# Shaping a nanobody against an Actinomyces glutaredoxin domain protein

The target is a glutaredoxin domain-containing protein from Actinomyces.

Target sequence: MMGTHDHRTPWLDVYTLPSCPQCEQTLHHIDHIGARHRARPLADHPDAQALAAEHHVSSAPVVVAMSPVGLVAGVWGGHRPDLIRAHLEAFSDVPSVWDETEEAAS

Starting nanobody, numbered sequentially along the chain: QVQLVESGGGLVQAGGSLRLSCAASGNIDTILFMGWYRQTPGSQRELVATIYVINGDYAGNTNYVDSVKGRFTISGDNAKNTVYLQMSSLKPEDTAVYYCNLIIRDDSTGELYKYWGQGTQVTVSS

Computed backbone of the complex, before any changes:
């Protein structure tokens, strides 16, 4: 049903290198928590290589954290389950779910 | 328990500048994410700028929506547990209530907690 998946969800684009233990750890963690993601070889994606350079990322995998509307919200390197969880939380349910800090009158 | 207080909003002419602050107080272990969002009446809250905190470093991993890129700068001050949004070249369409958002890890449990401020009004007149 398109309605449930029409709620835009954040995702992770994970760019990997050959023989990369941190890439394996990262994908295993993402699979375990069930997060929306794509895994791609870094070598085949010049756009990801450019993002990594721009953000001074020096370790693999290069993780590009995508907002629900398809904008880059974060870029980091290495196995960072803490940042992965933070990304999902940052975009879990648009702020209207979290309490009275929203404009309740609207 | 953590509280966020935004400040620095107000009325400014188009082309002007404002600096928003969001100060966090309480039991703050590890900040993983800082964000600024904005909302106009009748619309959903939208992302403005983000920081993902890498190795306690508040610089270097910032991202912006296209409409503010080059005009706004997000930054953080770890010693003060404060996140800032420096807004320059302001336009009437930047008029909104601005909210800060922090995601903090409780280091003893590993649990993440999301906090929102109450919001600060920015009004840009032509």
């Amino acid at each position: 049903m398109m309605g449930t998946h029409d709620h835009r969800t954040p995702w992770l684009d994970v760019y990997t290198l050959p023989s990369c233990p941190q890439c394996e750890q990262t994908l295993h963690h993402i699979d375990h928590i069930g997060a929306r993601h794509r895994a791609r070889p870094l070598a085949d994606h010049p756009d990801a290589q450019a993002l990594a350079a721009e953000h001074h990322v020096s370790s693999a995998p290069v993780v590009v954290a995508m907002s629900p509307v398809g904008l880059v919200a974060g870029v980091w390197g290495g196995h960072r389950p803490d940042l992965i969880r933070a990304h999902l939380e940052a975009f879990s349910d648009v702020p209207s779910v979290w309490d009275e800090t929203e404009e309740a009158a609207s | 328990q953590v509280q966020l207080v935004e400040s620095g909003g107000g009325l400014v002419q188009a082309g002007g500048s404002l600096r928003l602050s969001c100060a966090a107080s309480g039991n703050i272990d590890t900040i993983l994410f800082m964000g600024w969002y904005r909302q106009t009446p009748g619309s959903q809250r939208e992302l403005v700028a983000t920081i993902y905190v890498i190795n306690g470093d508040y610089a270097g991993n910032t991202n912006y929506v296209d409409s503010v890129k080059g005009r706004f700068t997000i930054s953080g001050d770890n010693a003060k547990n404060t996140v800032y949004l420096q807004m320059s070249s302001l336009k009437p369409e930047d008029t909104a209530v601005y909210y800060c958002n922090l995601i903090i890890r409780d280091d003893s449990t590993g649990e993440l907690y999301k906090y929102w401020g109450q919001g600060t009004q920015v009004t840009v007149s032509s």

Every structure and binding effect described here is computed, and none has been measured.

## CDR2, CDR3 and the target helix

Compare the nanobody carrying Ile54→Pro + Ile103→Leu with the starting design, our reference: which is predicted to bind more tightly?

Result: The reference. In CDR2, Ile54 only grazes the target, while Pro54 makes a backbone hydrogen bond to target Arg80. In CDR3, Leu103 rests on the same helix residues as isoleucine: Ala86, Glu89 and Ala90. These contacts do not explain the loss, though proline may constrain the loop awkwardly.

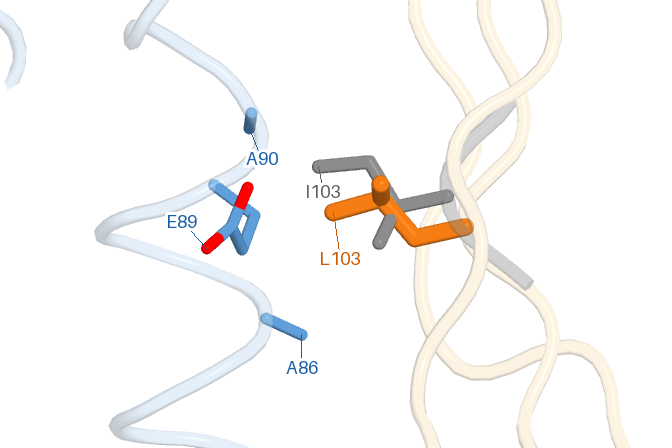
Ile103→Leu beside target Ala86, Glu89 and Ala90, with the old side chain gray, the new one orange and target residues blue. These views use one predicted model apiece and draw its polar contacts as dashes; the text follows the consensus of the predictions, so the two can differ.

Is there any predicted binding penalty from Ile54→Val + Leu112→Gln?

Result: None; it's a bonus, and this candidate becomes the reference. The shorter Val54 settles against Trp76 on the target's strand. In CDR3, Leu112 lies on target Arg85 and Ala86; glutamine keeps the Arg85 contact and adds a hydrogen bond to the backbone of Asp82. Its amide plausibly suits this polar stretch, but either change could supply the gain.

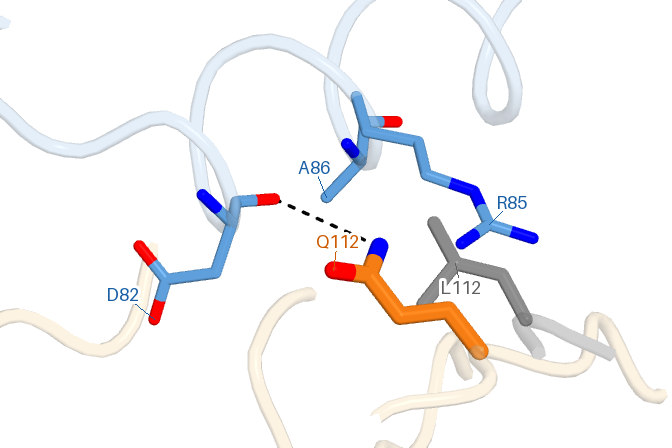
Leu112→Gln beside target Asp82, Arg85 and Ala86.

What's the computed binding outcome of Tyr52→Lys + Asn55→Lys?

Result: A large reduction, with no reliable bound structure. In the reference, Tyr52 of CDR2 covers target Ala73, Gly74, Trp76 and His87 and hydrogen bonds to that histidine. Lysine would bring a charge into this largely nonpolar patch. The second lysine replaces an asparagine that brushes target Arg80, so repulsion may add to the cost.

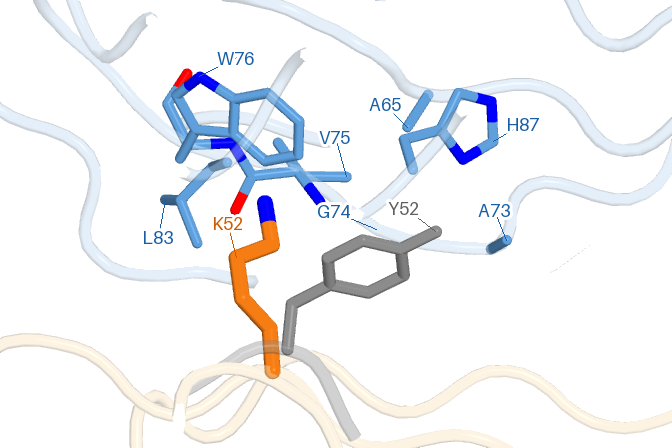
Tyr52→Lys laid onto the reference pose, near target Ala73, Gly74, Trp76 and His87.

Set Gln112→Arg + Lys114→Asp against the reference: which is expected to hold the target better?

Result: The reference does. Lys114 of CDR3 lies along target Glu89 and hydrogen bonds to its backbone and to Ser92. The candidate docks differently, with Asp114 against target His5 and Arg112 bonding to the Glu89 backbone instead of Asp82. Placing an acid where lysine meets a glutamate may help dislodge the loop.

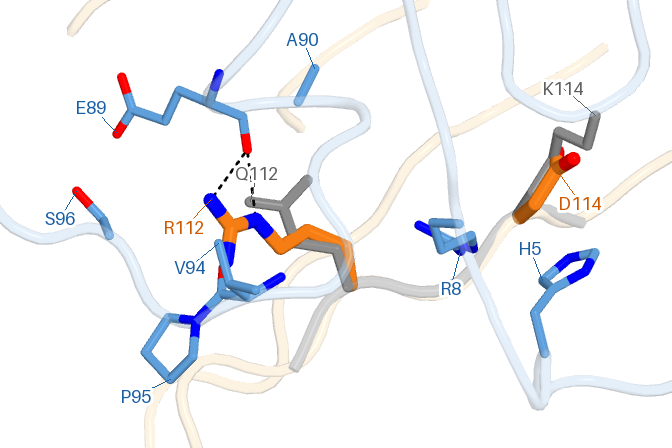
Gln112→Arg + Lys114→Asp with the old binder laid onto the new pose, near target His5, Glu89 and Ala90.

Does Arg105→His + Gln112→Met carry a predicted binding penalty?

Result: None, and no bonus either, so the reference stays. Arg105 of CDR3 forms a salt bridge with target Asp82, whereas histidine finds no lasting partner. Met112 trades glutamine's hydrogen bond for packing along target Asp82, Arg85 and Ala86. Either that packing offsets the lost polar contacts, or they contribute little here.

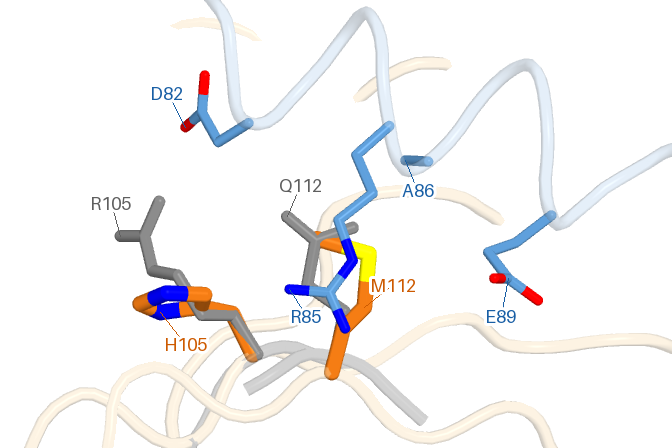
Gln112→Met + Arg105→His near target Asp82, Arg85 and Ala86.

## Where the target's strand meets its helix

What happens to modelled binding with Tyr52→Phe + Val54→Ile?

Result: A reduction. Phe52 keeps tyrosine's packing partners and adds target Leu83, but without a hydroxyl it loses the hydrogen bond to His87. Ile54, restored from the start, again only skims target Trp76. Both the missing bond and the looser fit are plausible causes.

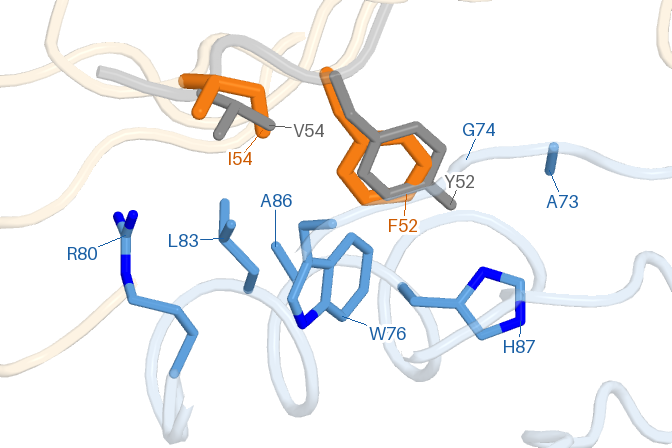
Tyr52→Phe + Val54→Ile near target Trp76, Leu83 and His87.

Between Tyr52→Lys + Ile103→Gly and the reference, which is the tighter predicted binder?

Result: The reference, by a wide margin; the candidate has no dependable pose. Glycine removes the side chain that covers target Ala86, Glu89 and Ala90, and makes CDR3 more flexible. Both candidates with Lys52 fare very poorly, which casts suspicion on a charge there without isolating it.

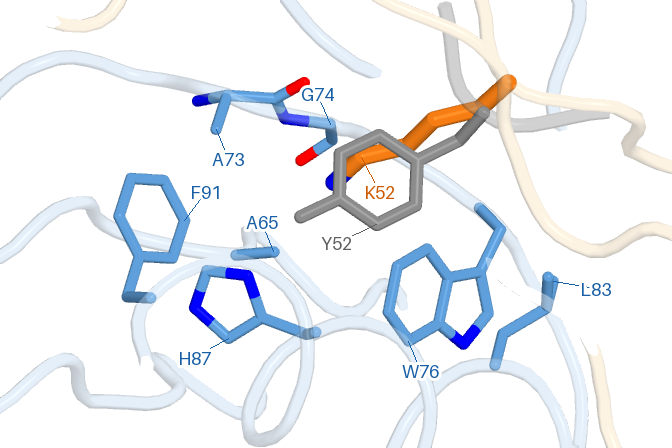
Tyr52→Lys laid onto the reference pose, among target Ala73, Trp76, Leu83 and His87.

Should we expect a binding penalty from Phe33→Ile + Tyr52→Trp?

Result: Yes, a large one is predicted. In CDR1, Ile33 touches target Ala86 in place of phenylalanine's Ala90. Trp52 reaches further than tyrosine, adding target Ala65 and Leu83, and swaps the His87 hydrogen bond for one to the Ala73 backbone. Binder Gln112 gains a hold on Ala86, while Lys114 loses its bond to Ser92. Broader contact need not mean a better fit: the double ring may crowd this site.

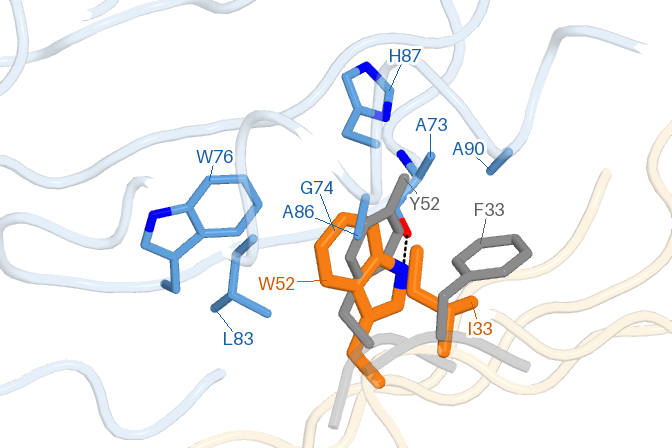
Tyr52→Trp + Phe33→Ile near target Ala73, Trp76, Ala86 and Ala90.

What's the predicted binding outcome of Thr50→Tyr + Val54→Trp?

Result: A steep reduction. Thr50 of CDR2 hydrogen bonds to the backbone of target Ala73; tyrosine gives that up to lean on Ala73 and Phe91. Trp54 keeps target Trp76 and reaches Val57. Meanwhile, framework Asn61 loses its bond and packing with target Val75, and Asn63 leaves Val72. Two bulky rings probably push the nanobody away from the strand.

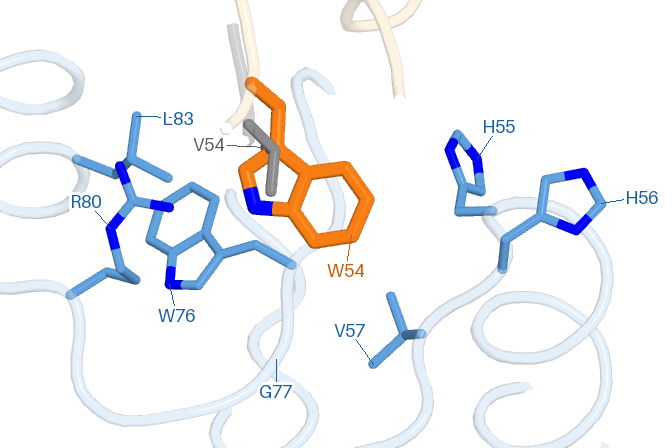
Val54→Trp near target Val57, Trp76 and Arg80.

Compare Leu32→Lys + Val53→Phe with the reference: which binds more tightly in the prediction?

Result: The reference does. Leu32 of CDR1 rests on target Asp82, Leu83 and Ala86. Lysine keeps only Asp82, forming a salt bridge as binder Arg105 loses its own, and sits near the positive target Arg80. Phe53, like valine, hardly reaches target Leu83. The likely cost is lost nonpolar packing and some repulsion, in return for merely relocating a salt bridge.

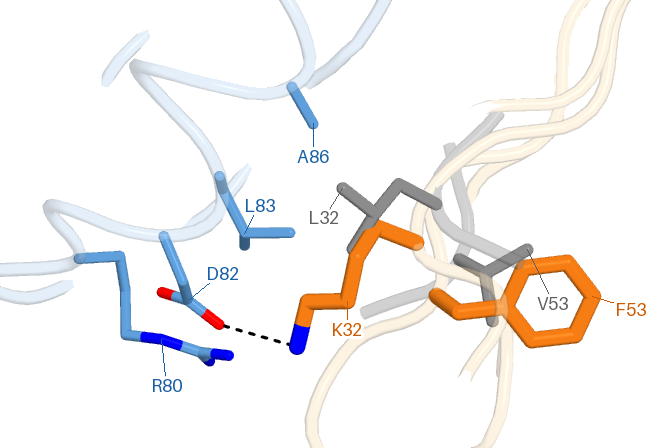
Leu32→Lys + Val53→Phe near target Arg80, Asp82, Leu83 and Ala86.

Any computed binding penalty from Phe33→Val + Tyr52→Leu?

Result: None; binding is predicted to improve, and both changes join the reference. Val33 touches target Ala86 as well as Ala90. Leu52 gives up Ala73, Gly74 and His87 to sit on Trp76 and Leu83. The pose shifts: binder Val54 gains target Leu83, Asn55 hydrogen bonds to Arg80, and Asn61 meets Gly74. Binder Thr50 loses its bond to Ala73, and some framework packing goes too. Together, the smaller side chains seem to let the loops settle closer to the helix.

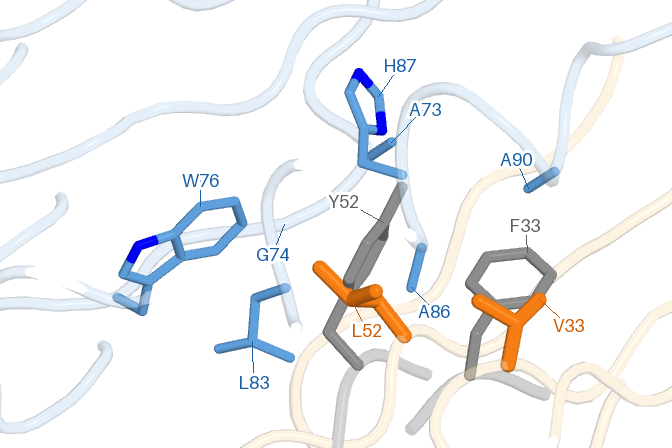
Tyr52→Leu + Phe33→Val near target Trp76, Leu83, Ala86 and Ala90.

How does predicted binding respond to Leu52→Met + Ile103→Ser?

Result: It weakens. Met52 keeps target Trp76 and Leu83 and adds His87. Ser103, however, only brushes Ala86, where isoleucine also covers Glu89 and Ala90, and binder Val33 loses Ala90 too. Uncovering these helix alanines is the likelier cause, although methionine may share the blame.

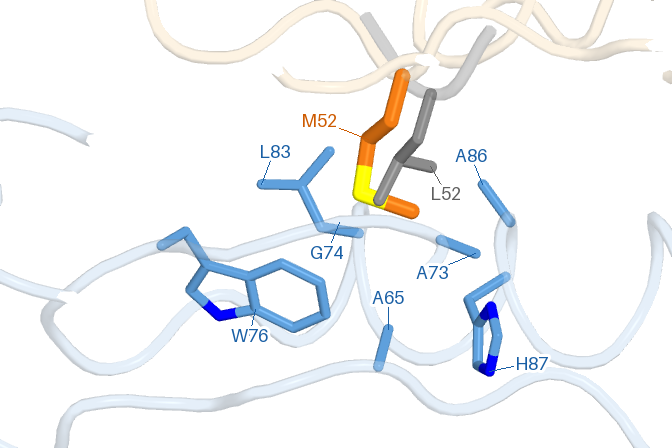
Leu52→Met near target Trp76, Leu83 and His87.

## Around target Asp82 and Leu83

Which is modelled to bind more tightly, Leu32→Arg + Gln112→Arg or the reference?

Result: The reference, by far, and no convincing complex emerges for the candidate. In the reference, Leu32 and Gln112 both touch target Asp82, which might look inviting for arginine. But target Arg80 and Arg85 flank that acid, and binder Arg105 already pairs with it. Extra positive charge may meet more repulsion than attraction.

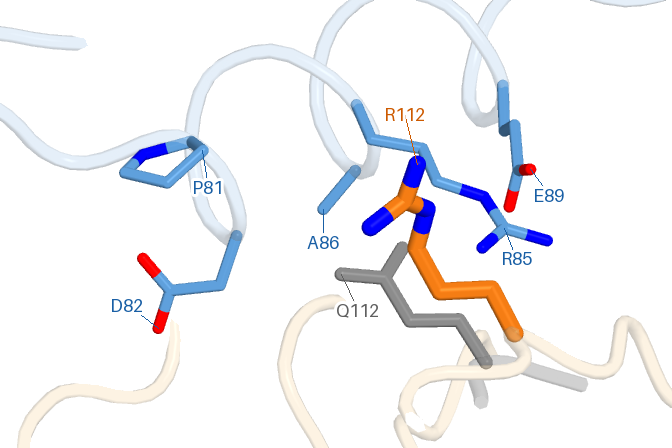
Gln112→Arg laid onto the reference pose, near target Asp82, Arg85 and Glu89.

Is a binding penalty predicted for Leu52→Phe + Arg105→Ser?

Result: Yes, a heavy one. Phe52 keeps target Trp76 but exchanges Leu83 for Ala73 and His87. The pose moves, and binder Val54 also loses Leu83. Ser105 has no steady contact, so the Asp82 salt bridge is gone. Since an earlier candidate loses that bridge without a net cost, the disturbed packing on Leu83 may matter here as well.

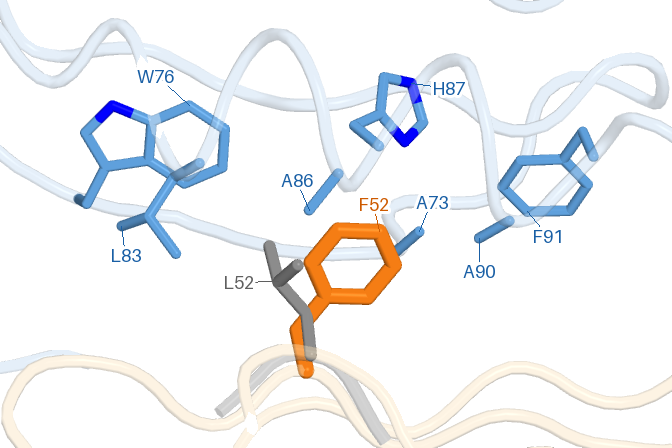
Leu52→Phe near target Ala73, Trp76, Leu83 and His87.

What's the expected binding outcome of Leu32→Phe + Leu52→Ala?

Result: A large reduction, leaving the pose uncertain. Alanine is probably too short to span target Trp76 and Leu83 as Leu52 does. A rigid ring at binder position 32 may also fit poorly against target Asp82 and Ala86. Added bulk in one place need not fill a gap in another.

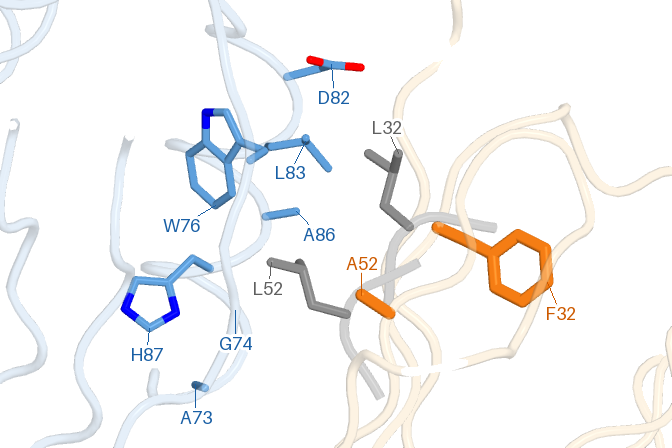
Leu52→Ala + Leu32→Phe laid onto the reference pose, near target Trp76, Asp82, Leu83 and Ala86.

Put Val53→Ile + Gln112→Lys beside the reference: which does the prediction favor?

Result: The reference, strongly; the candidate cannot be placed with confidence. Val53 makes only glancing contact with target Leu83, and isoleucine adds just one carbon. Lys112 would replace a neutral amide with a positive charge next to target Arg85. That is the more obvious suspect, and it fits the losses in both Arg112 candidates.

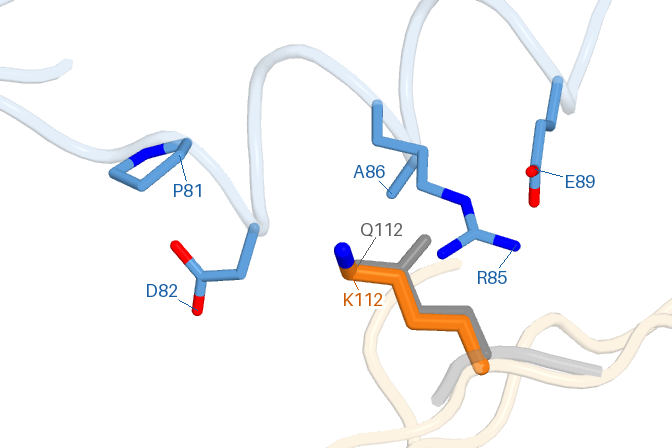
Gln112→Lys laid onto the reference pose, near target Asp82, Arg85 and Ala86.

Any modelled binding penalty from Val33→Ala + Leu52→Pro?

Result: Yes, a severe one, with no trustworthy pose. Alanine would offer less surface to target Ala86 and Ala90 than Val33 does. Proline lacks leucine's reach toward Trp76 and Leu83 and may distort the CDR2 backbone. Shrinking these two positions evidently has a limit.

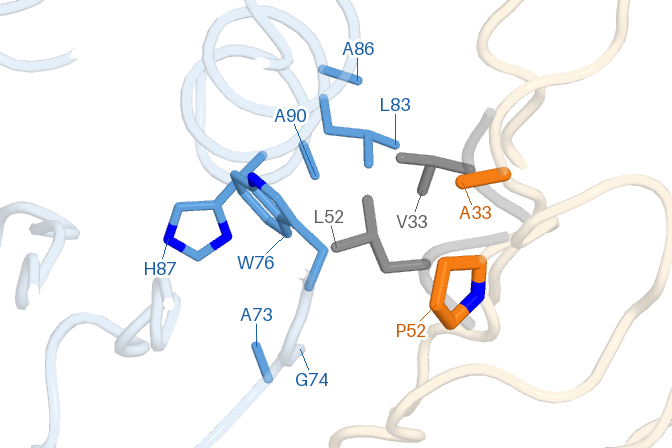
Leu52→Pro + Val33→Ala laid onto the reference pose, near target Trp76, Leu83, Ala86 and Ala90.

What's the predicted effect on binding of Leu32→Ser + Arg105→Ser?

Result: A sharp reduction, and no well-defined complex. In the reference, Leu32 lies on target Asp82 and Ala86, while Arg105 pairs with Asp82. Two short polar side chains probably remove both holds on this end of the helix at once.

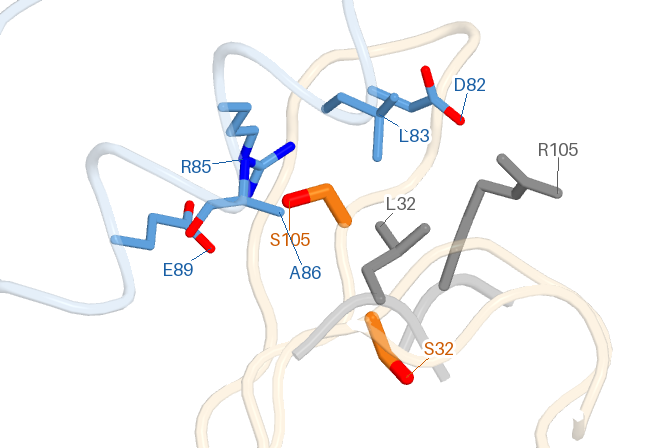
Arg105→Ser + Leu32→Ser laid onto the reference pose, near target Asp82, Leu83 and Ala86.

## What this target wants from a binder

The best design carries Phe33→Val + Tyr52→Leu + Ile54→Val + Leu112→Gln. It is predicted to bind better than the start, and its interface is modelled with confidence.

Final sequence: QVQLVESGGGLVQAGGSLRLSCAASGNIDTILVMGWYRQTPGSQRELVATILVVNGDYAGNTNYVDSVKGRFTISGDNAKNTVYLQMSSLKPEDTAVYYCNLIIRDDSTGEQYKYWGQGTQVTVSS

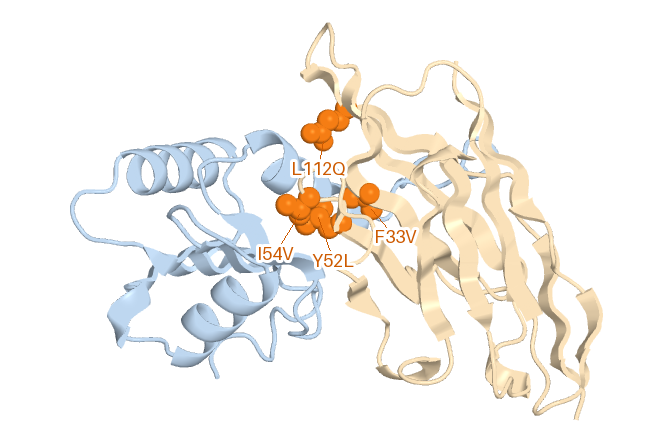
The whole final complex, with the target pale blue, the binder pale orange and the side chains that differ from the start as orange spheres.

Because the changes come in pairs, each preference is an inference. The predictions favor moderately sized aliphatic side chains at the center: binder Leu52 and Val54 on target Trp76 and Leu83, and Leu32, Val33 and Ile103 along the helix face bearing Ala86 and Ala90.

Around this core, they favor polar partners: binder Asn55 for target Arg80, Gln112 for the Asp82 backbone, and Lys114 for the backbone of Glu89 and Ser92. Arg105 pairs with target Asp82, although His105 with Met112 does about as well in an earlier design. In the framework, Asn61 bonds to target His55 and Val75, Tyr37 to the Ala90 backbone, and Leu47 rests on Phe91.

The predictions argue against positive charge at binder positions 32, 52 and 112, an acid at 114, and tryptophan at 52 or 54. They also disfavor proline at 52 or 54 and trimming the nonpolar core to glycine, alanine or serine.